A glycine in a loop between helices, its backbone open to hydrogen bonding, marked the nanobody's site on the target, an XRE family transcriptional regulator from Bacillota. All structures and binding outcomes described here were computed predictions, not measurements.

The target sequence was: MRSSLRKARLRAGLTQSEVARLVGLTRASYTNIERGHKNPSVVTALRIAQVLNRSVEELFSDEPPAGQAAKREANTTMDKY

The starting nanobody was: QVQLVETGGGLVQAGGSLRLSCAASGNTSSIDIMGWFRQAPGKQRELVAAITRSGNPAYADSVKGRFTISRDNTKGSVYLQMNSLKPEDTAVYYCAANIPLSGDGSKRYWGRGTQVTVSS

A model of the two together, with the target as the first chain:
Amino acid sequence: MRSSLRKARLRAGLTQSEVARLVGLTRASYTNIERGHKNPSVVTALRIAQVLNRSVEELFSDEPPAGQAAKREANTTMDKY
Amino acid sequence: QVQLVETGGGLVQAGGSLRLSCAASGNTSSIDIMGWFRQAPGKQRELVAAITRSGNPAYADSVKGRFTISRDNTKGSVYLQMNSLKPEDTAVYYCAANIPLSGDGSKRYWGRGTQVTVSS
Repeated sequence: MRSSLRKARLRAGLTQSEVARLVGLTRASYTNIERGHKNPSVVTALRIAQVLNRSVEELFSDEPPAGQAAKREANTTMDKY
Repeated sequence: QVQLVETGGGLVQAGGSLRLSCAASGNTSSIDIMGWFRQAPGKQRELVAAITRSGNPAYADSVKGRFTISRDNTKGSVYLQMNSLKPEDTAVYYCAANIPLSGDGSKRYWGRGTQVTVSS
């Protein structure tokens, strides 16, 4: 789960389907990106960031869940931001 | 509470233009994102364009390059300039405004809608 991405969407008041529509994705494709099951292209990531009025770094600095979460390390300085 | 009123709908021939306006009243200083949705007969209401308080627009692919959303924060208004209209753009267009809640959520307010009909 990309928690920063999900939070930004919820604060914008947009559903997953609505974000998908604004960035040219299927709802399923956006949902998989938000869940961390799929990585967006650079272009798609920039479009999502524009829609949610956030930086790509803020939205996508998280690793995908499970195997990708281990790459961030549980005790990283990222947990202290 | 926010109230939204759309104007500018009507009948237009394909290739023509319309400009929709939406006036917000009430607690407008708390509005964050505003947008336009549309609903064609027999279809679900769908997001067409949105614009943040800072003026960052976003569009559905089907309208990119033809529609322009803009916002006047001093008037509490949002606009949709619709150019190169197609019969497929025929729908009721709804203005929407989102107000952040405490925590991570938002509340959405809706206008009554304005009909846009594009004839071939």

Numbering ran sequentially along each chain, not by an antibody scheme. The binder's CDR3 met that glycine, target G13, while its framework lay against target E18, R21 and L22, and its CDR2 reached target N53. Each design was made from the best one so far, called the template.

## Design 1: N98->K

Swapping in N98->K left a far weaker predicted binder. In CDR3, N98 had hydrogen-bonded to the backbone of target A12 and G13, and with lysine no reliable pose emerged. The longer, charged side chain probably could not reproduce the amide's bonds.

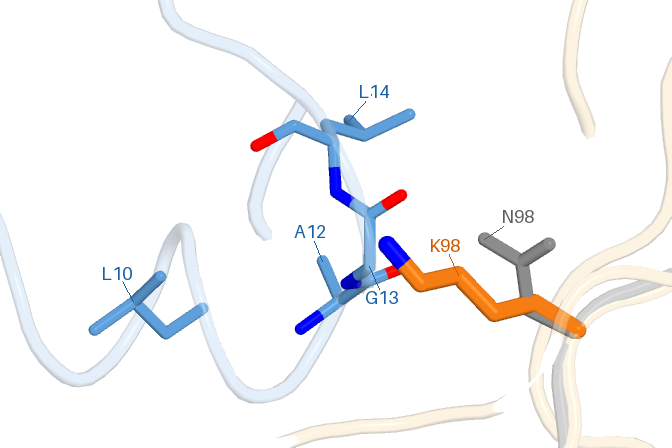
N98->K overlaid on the template's pose near target L10, A12, G13 and L14, with the old side chain gray, the new one orange and target residues blue. Each close-up shows one of several predicted models, with close polar atoms joined by dashes; the discussion ignores those that don't recur across predictions.

## Design 2: S106->A

As for S106->A, the binder was predicted to bind better, and it became the template. Both side chains at this CDR3 position only grazed target L10 through G13, so the contacts did not explain the gain.

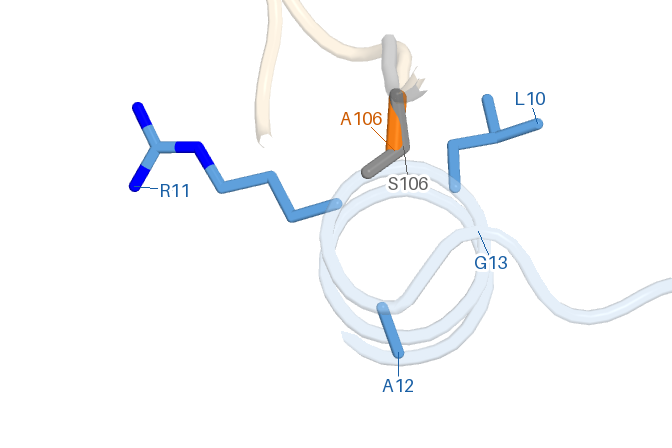
S106->A beside target L10, R11, A12 and G13.

## Design 3: G105->S

The G105->S variant was expected to bind more strongly than the template and was carried forward. This CDR3 glycine had brushed target L10, and serine also brushed R11. Elsewhere, binder N56 gained packing against target Q50, while binder P57 lost its backbone hydrogen bond to that residue. Serine may have helped by restricting the loop's flexibility.

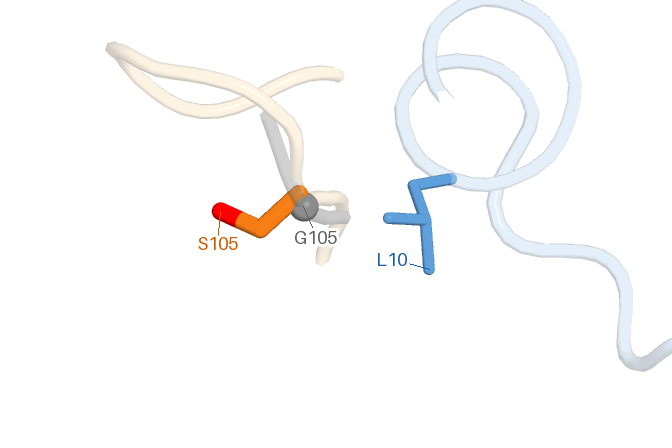
G105->S beside target L10.

## Design 4: N98->S

Once N98->S was introduced, modelled binding became much weaker, and the nanobody could not be placed with confidence. Serine, although polar, was probably too short to replace asparagine's hydrogen bonds to target A12 and G13.

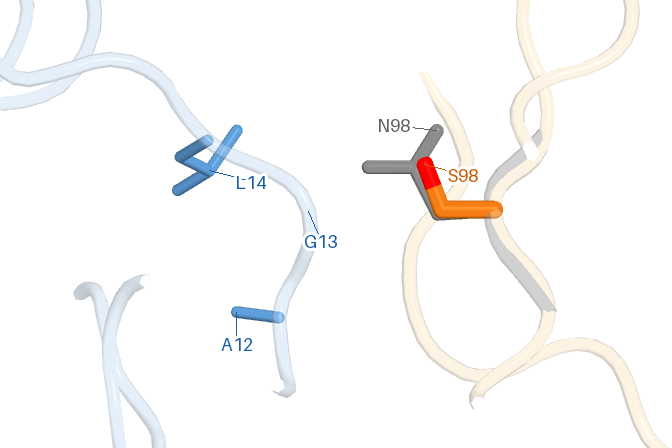
N98->S overlaid on the template's pose near target A12, G13 and L14.

## Design 5: A106->M

In silico, the A106->M variant's affinity declined sharply relative to the template. Alanine had made glancing contact with target L10 through G13, whereas methionine gave no dependable complex. Light contact, it seemed, did not mean there was room for a long side chain.

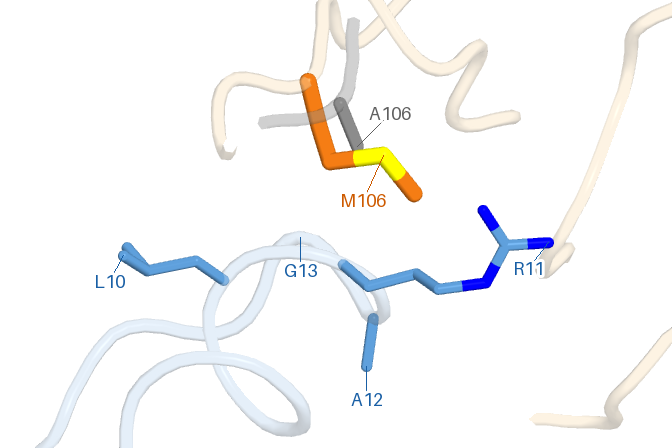
A106->M beside target L10, R11, A12 and G13.

## Design 6: R108->K

Following R108->K, the binder was predicted to bind far more weakly. In CDR3, R108 had formed both a salt bridge with target E18 and a hydrogen bond to the G13 backbone. Lysine kept the charge but left the pose uncertain, perhaps because its single amine could not span both partners as the guanidinium group had.

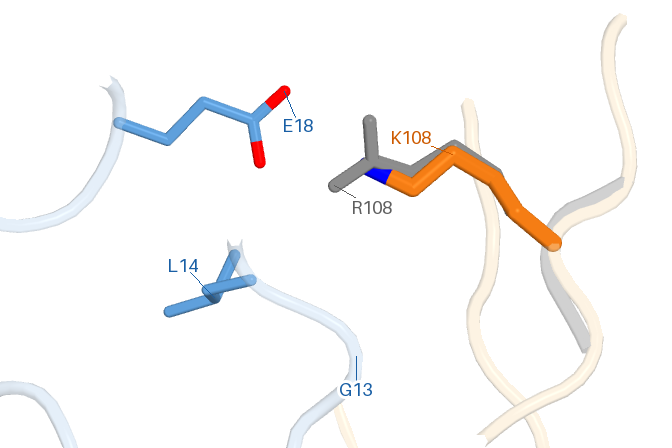
R108->K overlaid on the template's pose near target G13, L14 and E18.

## Design 7: N98->F

With N98->F swapped in, predicted binding ended up much weaker, and no trustworthy pose was found. The bulky ring had no way to replace the hydrogen bonds to target A12 and G13, and may also have crowded that loop.

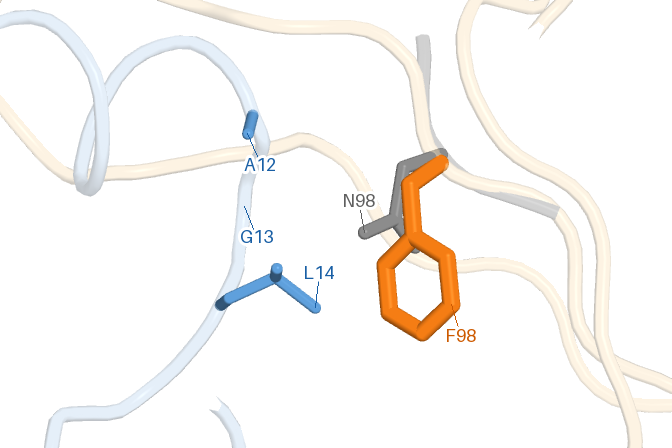
N98->F overlaid on the template's pose near target A12, G13 and L14.

## Design 8: A58->L

As for A58->L, computed binding was far worse. In CDR2, A58 had rested against target L22, and the leucine variant found no convincing placement. The spot, though hydrophobic, probably accommodated little more than a methyl group.

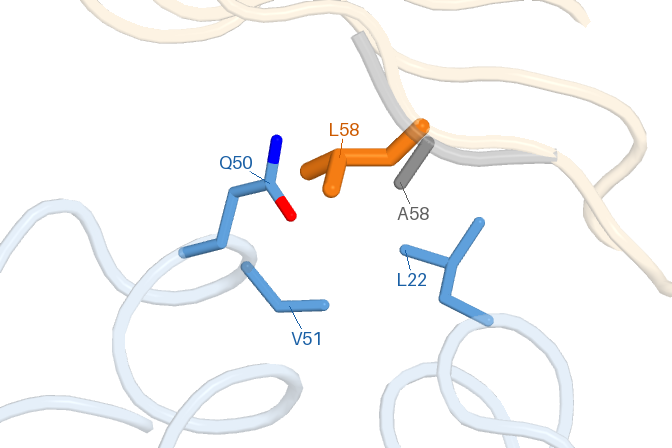
A58->L beside target L22, Q50 and V51.

## Design 9: D104->S

The D104->S variant was expected to bind on par with the template, which was retained. In CDR3, D104 had packed against target K7 and L10 and formed a salt bridge with R11. Serine kept only the packing, suggesting that the charge pair added little.

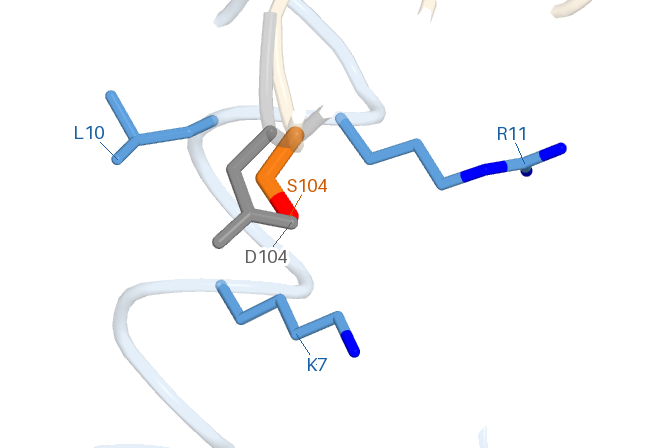
D104->S beside target K7, L10 and R11.

## Design 10: P57->G

Once P57->G was introduced, predicted binding became neither tighter nor weaker, and the template stood. Proline and glycine alike only skimmed target Q50, so the ring at this CDR2 position appeared dispensable.

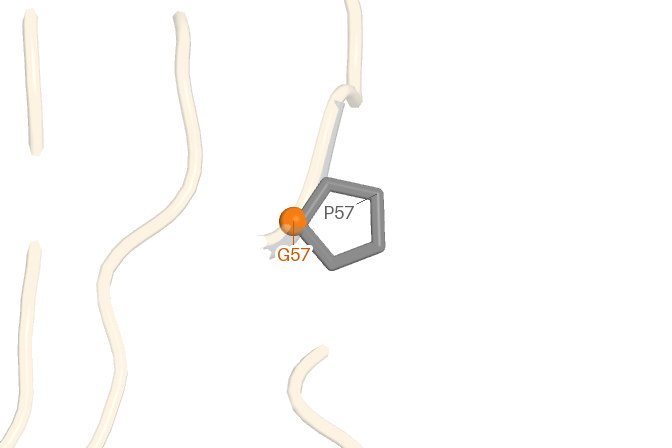
P57->G, with no target residue near enough to be drawn.

## Design 11: Y59->N

The computed affinity of the Y59->N variant fell steeply. In CDR2, Y59 had scarcely met target R21 and L22, yet asparagine left no reliable pose. Such slight contacts did not explain the loss, though the aromatic ring may have supported the binder's own structure.

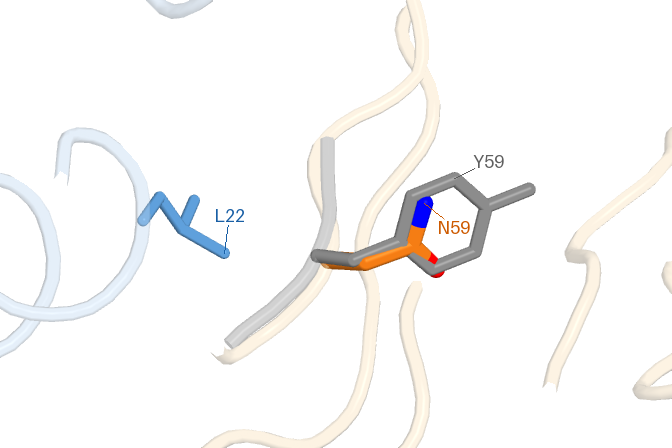
Y59->N overlaid on the template's pose near target L22.

## Design 12: T52->N

Following T52->N, the binder was predicted to bind far more strongly, and it became the template. In CDR2, threonine had packed against target N53. Asparagine kept that contact and added a hydrogen bond to the backbone of target Q50, while binder A50 gained packing against target L22. The amide's longer reach plausibly seated CDR2 more snugly.

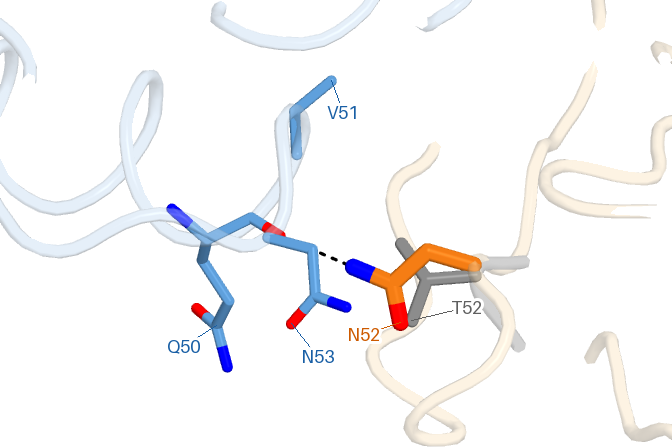
T52->N beside target Q50, V51 and N53.

## Design 13: N98->D

Swapping in N98->D produced a much weaker binder in the prediction. The nanobody adopted a different pose, in which D98 merely grazed target V43 and the bonds to A12 and G13 were gone. Aspartate resembles asparagine in shape but is charged and lacks its donor group, suggesting that the target backbone needed a hydrogen-bond donor here.

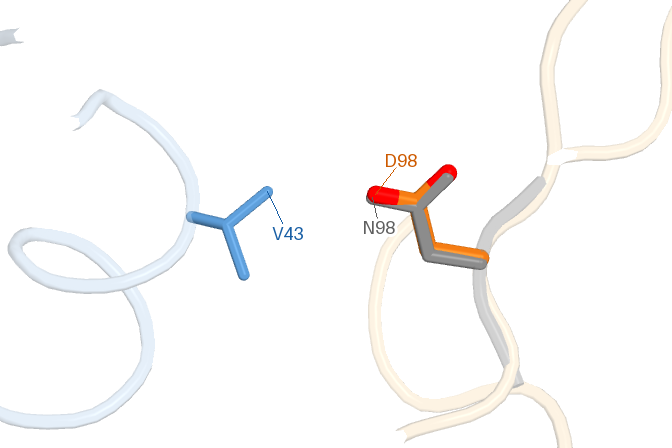
N98->D near target V43, with the template binder overlaid on the new pose.

## Design 14: Y59->F

As for Y59->F, the binder was modelled as binding about as well as before, and the template was kept. Phenylalanine preserved the faint contact with target R21 and L22. Set beside Y59->N, this suggested that the ring mattered and the hydroxyl did not.

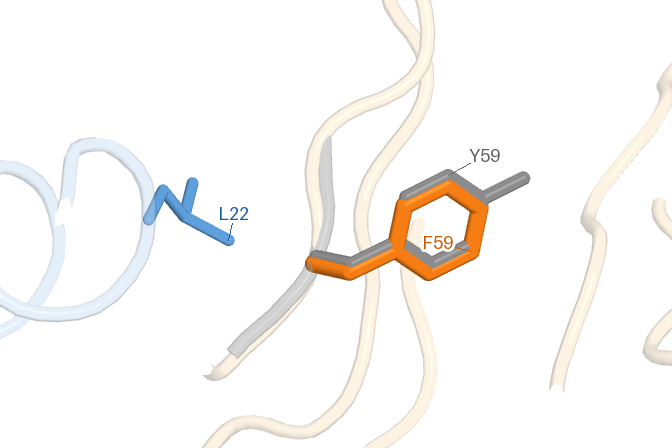
Y59->F beside target L22.

## Design 15: A58->L

The A58->L variant, now made on the template carrying N52, was expected to bind far more weakly. Leucine extended alanine's packing from target L22 to Q50 and V51, but binder N56 lost its packing against Q50. The added bulk probably disturbed the fit of CDR2, despite touching more of the target.

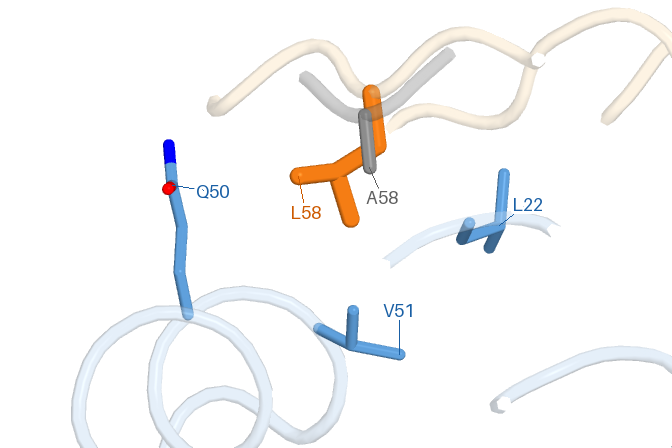
A58->L beside target L22, Q50 and V51.

## Design 16: I33->V

Once I33->V was introduced, predicted affinity stayed about level, and the substitution was not adopted. Packing by this CDR1 residue moved from target L14 to A12. Binder N52 gained a hydrogen bond to the backbone of target V51, and the backbone of binder G103 gained one to target R11, without evident net benefit.

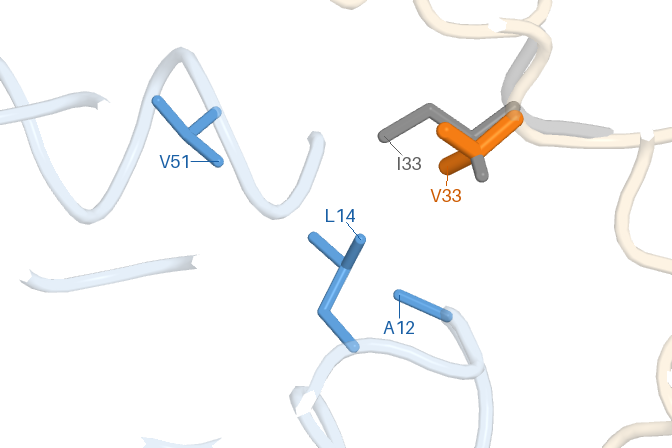
I33->V beside target A12, L14 and V51.

## The resulting binder and the target's preferences

The best overall was design 12, carrying T52->N + G105->S + A106 in place of S106. It was predicted to bind far better than the starting nanobody, through a confidently modelled interface.

Its sequence was: QVQLVETGGGLVQAGGSLRLSCAASGNTSSIDIMGWFRQAPGKQRELVAAINRSGNPAYADSVKGRFTISRDNTKGSVYLQMNSLKPEDTAVYYCAANIPLSGDSAKRYWGRGTQVTVSS

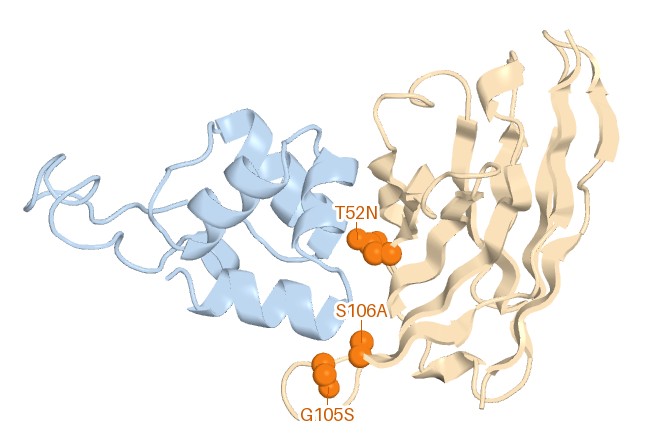
The final complex, with the target pale blue, the binder pale orange and the side chains that differ from the start as orange spheres.

The predictions favored precisely placed hydrogen bonds to the target's backbone: from binder N98 to A12 and G13, from binder N52 to Q50, and from binder R108 to G13, alongside its salt bridge with E18. The binder's framework residues F37, E46, L47 and A60 covered the target helix bearing E18, R21 and L22, although none was varied.

Elsewhere on the binder, the predictions favored alanine at 58 and 106, serine over glycine at 105, and an aromatic ring at 59, while tolerating V33, G57 and S104. They disfavored every tested replacement of N98, lysine at 108, asparagine at 59, and added bulk at 58 or 106. On this surface, hydrogen-bond geometry and close fit appeared to count for more than larger side chains or charge alone.